Mutating a minibinder against MraZ

The target is the transcriptional regulator MraZ from Oceanobacillus iheyensis.

Target sequence: MFMGEFLHSIDTKGRIIVPSKFRDNLGSSFVVTRGLDKCLFAYPMDEWKILEEKLKQLPLTKKDARAFTRFFFSGAIECEVDKQGRINIPANLRNYAGLEKDCNVIGVSNRVEFWANDAWEDYVTESEDSFAEIAENLMDFDI

Starting binder: SEEEEKEEEKQILYRILVSLRKNFYAAIAAIVEAAFADPGADKEETKQQIRSNKRAFKSAARRIRREIRALN

A model of the two together, with the target as the first chain:
């Protein structure tokens, strides 16, 4: 189980700290791949195996199923945590998610996500605005 | 070192920002819940309370975000 939000910088070589709170559950080696938003997903090896098994059950005769499977597997790499608690994110994944300087590292149940700070702030700002608007609009309904 | 101190300060500021956002969501939810529990609640006054909380939160959050960016 992963929960929480952390802010860490990625260096010019693509190295970023893994939050200490996530290290035990991620393990010393874990899989990083492209996320469904402009972010990266990181899975512990056991969670990756579960996802792999589920993706293998998708019907290969379906165009969307093949595209989805290619998306996750072709971008996936195994990362190892170094002595300083960092991983190296290769350039193709950094470019996909726009990771340059400040990054948000987010716990999302069975996975960890890496976001560029500006992308994460845009996402959460939209959520904040939407929540307040929904709350105001609820006042117009009879309950 | 200077780099380590900046990184530690950014993490402290970020934890404050996350806490502010959690408190904002909790405050708005509580305002709505109280309004629905009270048949006599003034709904326009409730909307103003929501707007006031949003404005205060966004002002504080903007300042913290600016401080974090300044540490780069």
């Amino acid at each position: 189980m992963f929960m929480g939000e952390f802010l860490h910088s990625i260096d010019t070589k693509g190295r970023i700290i893994v939050p200490s709170k996530f290290r035990d559950n991620l393990g010393s080696s874990f899989v990083v791949t492209r996320g469904l938003d402009k972010c990266l997903f990181a899975y512990p090896m056991d969670e990756w195996k579960i996802l792999e098994e589920k993706l293998k059950q998708l019907p290969l005769t379906k165009k969307d199923a093949r595209a989805f499977t290619r998306f996750f597997f072709s971008g996936a790499i195994e990362c190892e945590v170094d002595k300083q608690g960092r991983i190296n994110i290769p350039a193709n994944l950094r470019n996909y998610a726009g990771l340059e300087k400040d990054c948000n590292v987010i716990g999302v149940s069975n996975r960890v996500e890496f976001w560029a700070n500006d992308a994460w702030e845009d996402y959460v700002t939209e959520s904040e605005d939407s929540f307040a608007e929904i709350a105001e609009n609820l006042m117009d309904f009879d309950i | 070192s200077e780099e380590e101190e900046k990184e530690e300060e950014k993490q402290i500021l970020y934890r404050i920002l996350v806490s502010l956002r959690k408190n904002f969501y909790a405050a708005i939810a509580a305002i709505v819940e109280a309004a629905f529990a009270d048949p006599g609640a003034d709904k326009e006054e409730t909307k103003q309370q929501i707007r006031s909380n949003k404005r205060a939160f966004k002002s504080a959050a903007r300042r913290i975000r600016r401080e974090i960016r300044a540490l780069n």

All structures here are computed, so every effect on binding is a prediction rather than a measurement.

Variant 1. We begin with N72A, at the binder's tail, where asparagine hydrogen-bonds to target D102. Introduced into the starting design, our first template, it is predicted to be neutral for binding. Alanine makes no lasting contact, so this terminal bond probably contributes little. We keep the template.

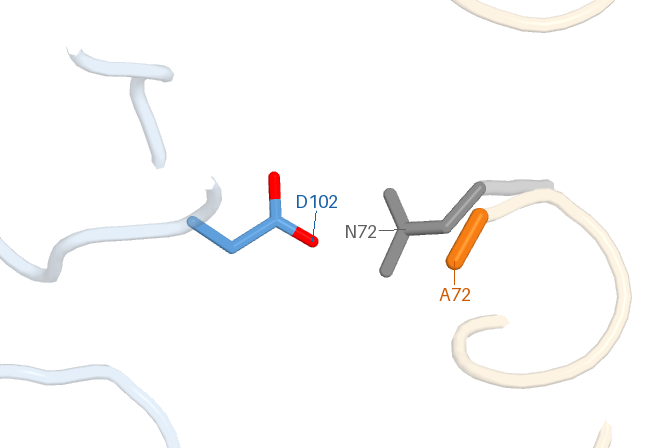
N72A beside target D102, with the old side chain gray, the new one orange and target residues blue. Each close-up shows one of several predicted models, with close polar atoms joined by dashes; some don't hold up in repeat predictions, and the text doesn't count them.

Variant 2. Next we examine K58L, in the binder's second helix, where lysine forms a salt bridge with target D129. Predicted binding is diminished. Leucine only grazes target E128, and although binder K47 gains a contact with target E136, a hydrocarbon side chain seems a poor substitute for a positive charge beside these acids. K58 stays.

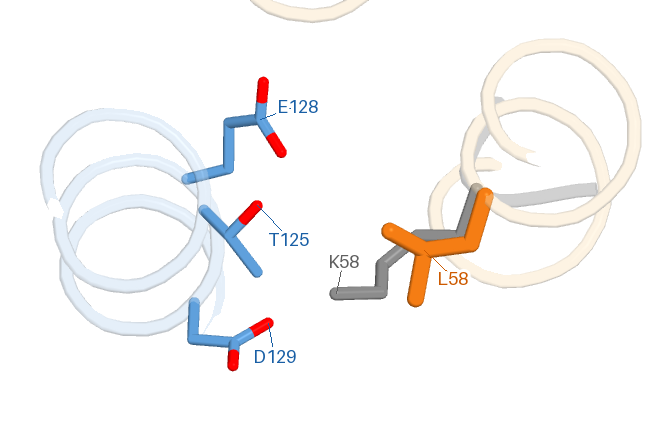
K58L with target T125, E128 and D129.

Variant 3. In the first helix, E7V replaces a glutamate that just brushes target L7 and S9. Following this mutation, the binder is expected to bind about as strongly as before. Valine has no consistent partner, and there was apparently little to lose. The template is unchanged.

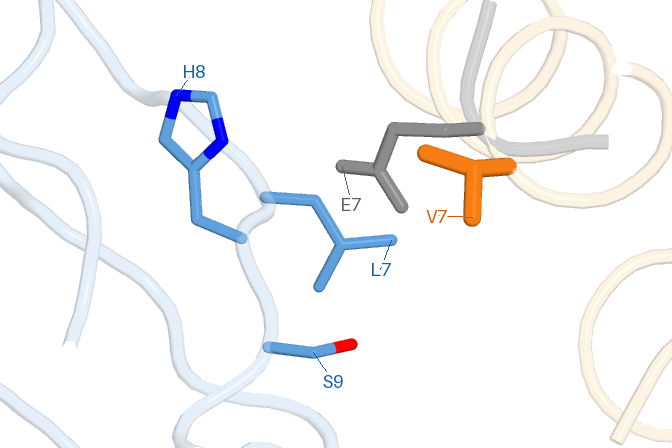
E7V with target L7, H8 and S9.

Variant 4. I50N changes a second-helix isoleucine that rests against target A135 and E136. The modeling suggests that it greatly loosens binding. No reliable bound arrangement emerges, so we cannot read off new contacts. Plausibly, a polar amide is costly to bury where isoleucine offered a nonpolar surface. We retain I50.

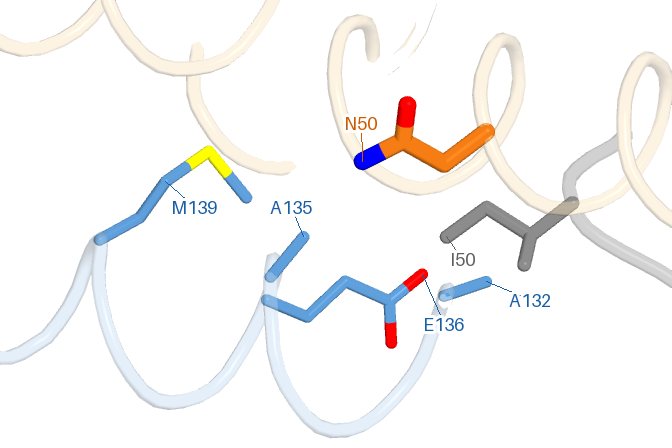
I50N with target A132, A135, E136 and M139.

Variant 5. One turn along, K54H replaces a lysine that pairs with target D129 and touches A132. The prediction is affinity-enhancing. Histidine hydrogen-bonds to D129 and lies against both D129 and A132. Its compact ring may fit more snugly than flexible lysine while still giving the acid a polar partner. This variant becomes the template.

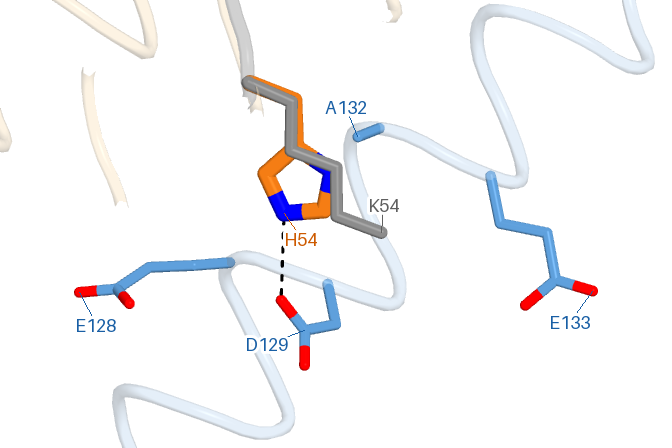
K54H with target E128, D129, A132 and E133.

Variant 6. V18T alters a first-helix valine that sits against target E5. This binder is a weaker predicted hit than the template. Threonine is similar in size but scarcely reaches E5. Elsewhere, binder Y25 loses its hydrogen bond to the backbone of target E128, while binder R65 gains one to target T125. The site appears to prefer a methyl to a hydroxyl, and valine stays.

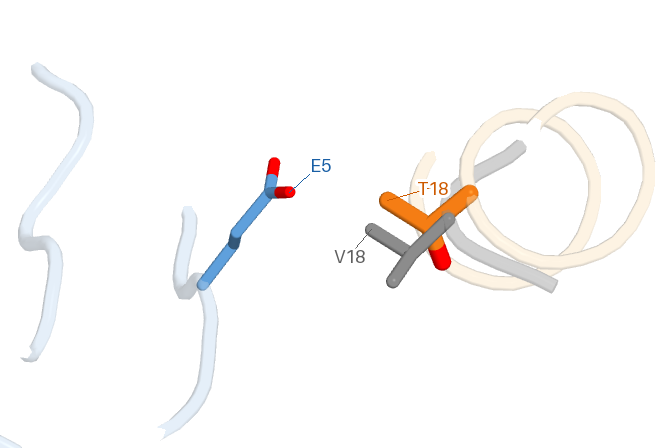
V18T with target E5.

Variant 7. Now R21Y, in the first helix. The arginine forms salt bridges with target E5 and E128 and leans on V124 and E128. Introduced into the template, the mutation is a major predicted setback, leaving no trustworthy model of the complex. A rigid, neutral ring presumably cannot replace a long cation linking two acids. We keep R21.

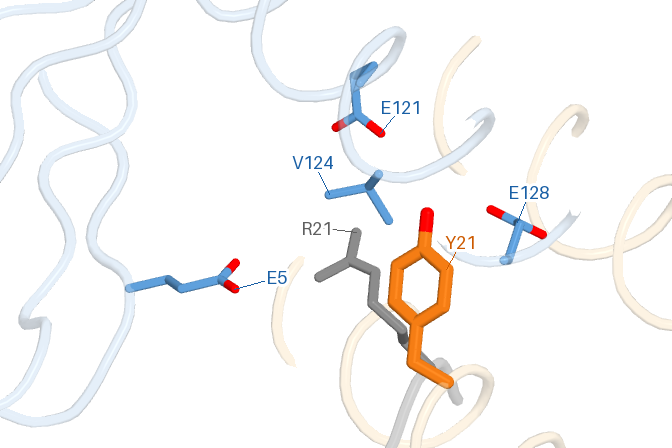
R21Y with target E5, E121, V124 and E128.

Variant 8. Here we examine K43V, in the second helix, where lysine lies against target M139. Modeled binding is essentially unaffected. Valine preserves that contact, which suggests that a short hydrocarbon serves as well as lysine's stem. Binder E7 also picks up a hydrogen bond to target S9. We stay with the template.

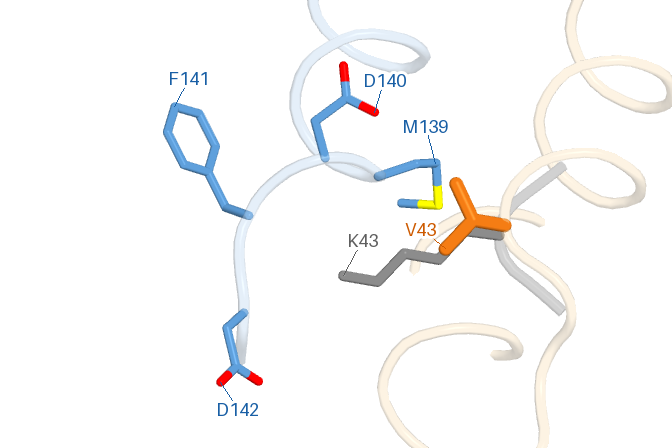
K43V with target M139, D140, F141 and D142.

Variant 9. K10R changes a first-helix lysine that touches target L7 and forms a salt bridge with D102. Following the swap, the binder is predicted to hold on about as well as before. Arginine gives up the L7 contact but keeps the bridge, so the charge may be what counts. Lysine remains.

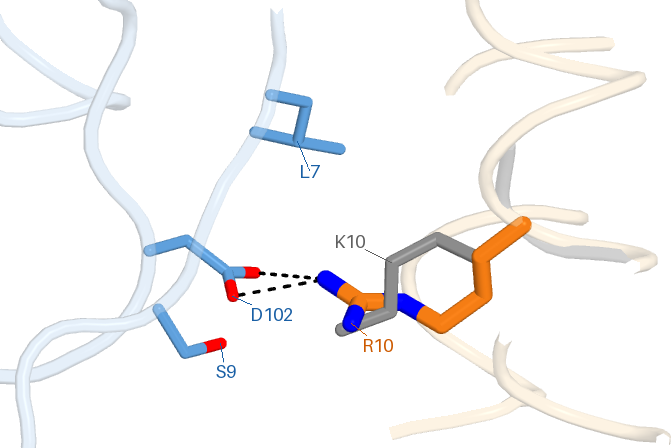
K10R with target L7, S9 and D102.

Variant 10. Y14S replaces a first-helix tyrosine that hydrogen-bonds to target E5 and N104 and covers the strand residues E5, F6 and L7. The modeled complex suggests looser binding than the template's. Serine keeps only the L7 contact and is probably too short to do the rest. Nearby contacts shift too, bringing binder E7 close to the like-charged target D102. Y14 stays.

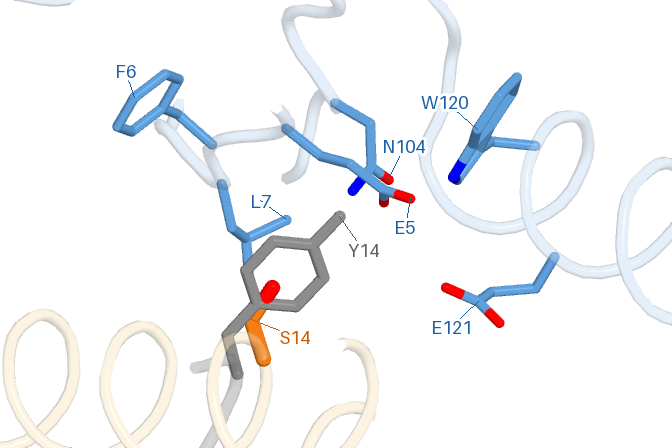
Y14S with target E5, F6, L7, N104, W120 and E121.

Variant 11. With I50R we return to the isoleucine that now contacts target A132, A135 and E136. The prediction is strongly affinity-reducing, and no bound arrangement is credible. Although the target's E136 offers a negative charge, its two alanines likely make a close, nonpolar site that suits arginine no better than asparagine. We keep isoleucine.

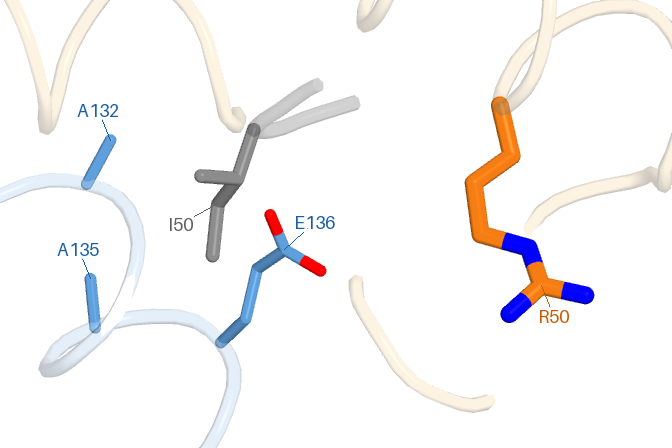
I50R laid onto the template's pose, with target A132, A135 and E136.

Variant 12. F57H changes a second-helix phenylalanine resting on target E128. This binder is a stronger predicted hit than the template. Histidine keeps the ring contact and adds a hydrogen bond to E128. Meanwhile binder R21 and R65 lose their salt bridges to that glutamate, and binder Y25 loses its bond to the glutamate's backbone. A polar ring right beside the carboxylate seems to outweigh those losses. This is our new template, carrying K54H+F57H.

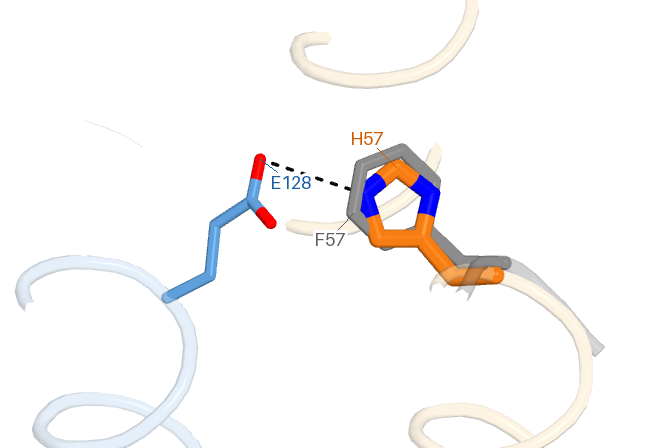
F57H with target E128.

Variant 13. K10E reverses the charge of the lysine that touches target L7 and pairs with D102. Introduced into the template, it is a setback for predicted binding. Glutamate still touches L7 but now sets a negative charge beside D102, and binder Y25 regaining its backbone bond does not compensate. Since arginine is tolerated, the position appears to want a cation. K10 stays.

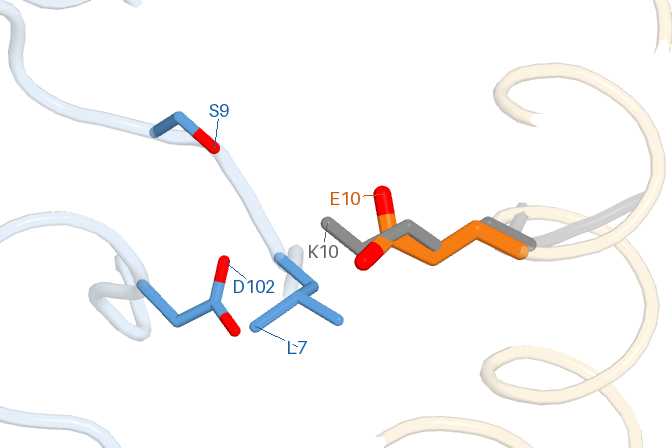
K10E with target L7, S9 and D102.

Variant 14. Now we examine I50A, shortening the side chain that meets target A132, A135 and E136. Computed binding is diminished, though less severely than with asparagine or arginine. Alanine has no stable contact, and binder K43 loses a salt bridge with target D142. Together, the three substitutions suggest that this site needs both nonpolar character and enough bulk to reach the target. I50 is retained.

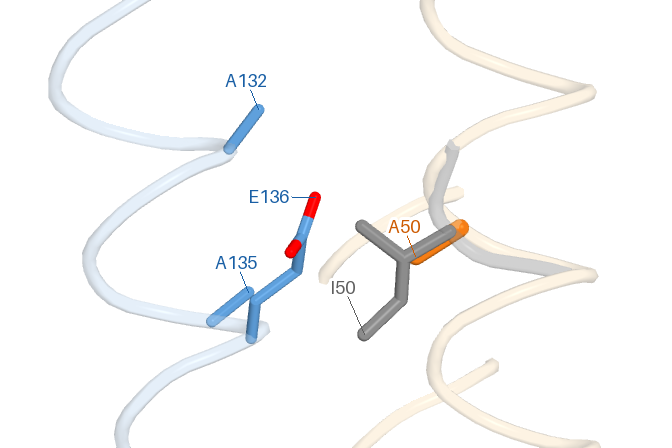
I50A with target A132, A135 and E136.

Variant 15. Late in the second helix, R65I replaces an arginine that lies against target E121 and forms a salt bridge with it. Following this mutation, predicted binding is about as strong as before. Isoleucine still touches E121, while binder R21 trades its bridge to target E5 for bridges to E121 and E128. That rearrangement may cover for the missing charge. The template stands.

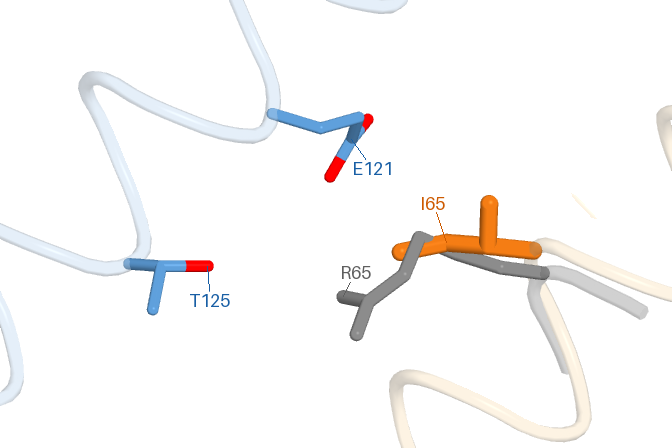
R65I with target E121 and T125.

Variant 16. F24W enlarges a first-helix ring that contacts target E128. The modeled complex suggests little change in binding. Tryptophan additionally reaches target F131 and A132, but binder I50 loses A132 and binder K43 loses its bridge to target D142. Binder R21 again switches from target E5 to E121 and E128. The gains and losses may simply cancel, and we keep F24.

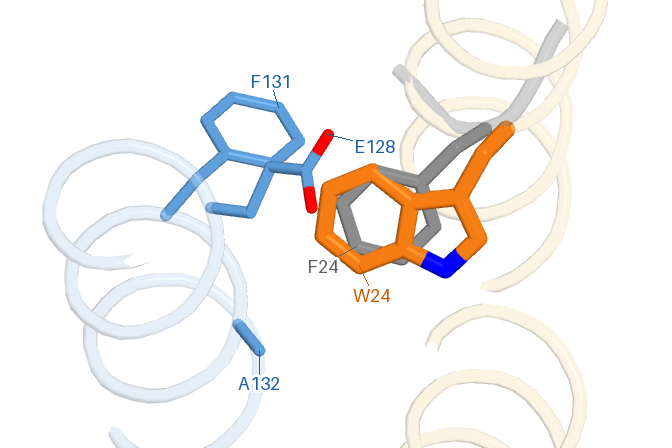
F24W with target E128, F131 and A132.

The best design is therefore variant 12, the starting binder with K54H+F57H. It is predicted to bind better than the start, and its interface is modeled with confidence.

Final binder: SEEEEKEEEKQILYRILVSLRKNFYAAIAAIVEAAFADPGADKEETKQQIRSNHRAHKSAARRIRREIRALN

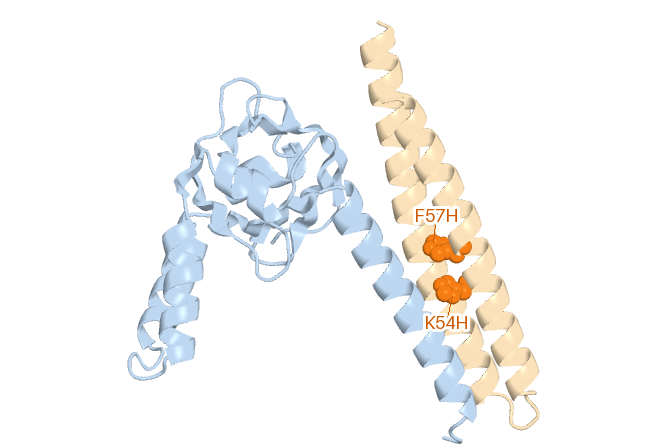
The final complex, with the target pale blue, the binder pale orange and the K54H and F57H side chains as orange spheres.

So what does this target want? Along its acidic helical face, the predictions favor binder histidines at 54 and 57, which combine ring contact with hydrogen bonds to target D129 and E128. They also favor positive charge at three binder positions: R21 by target E5 and E128, K58 by target D129, and lysine or arginine at 10 by target D102.

For close packing, the models favor a sizeable nonpolar residue at binder position 50, along with valine at 18 and the long, hydrogen-bonding tyrosine at 14 against the target's strand. Binder Y25, I28, V32, A35 and F36 cover the target's hydrophobic stretch from F131 to I143, though their importance is untested. Binder positions 7, 24, 43, 65 and 72 each tolerate the one substitution tried.

The predictions argue most strongly against a polar or charged residue at binder position 50 and against tyrosine in place of R21. They also disfavor shrinking I50 or Y14, putting threonine at 18 or leucine at 58, and placing an acid opposite target D102.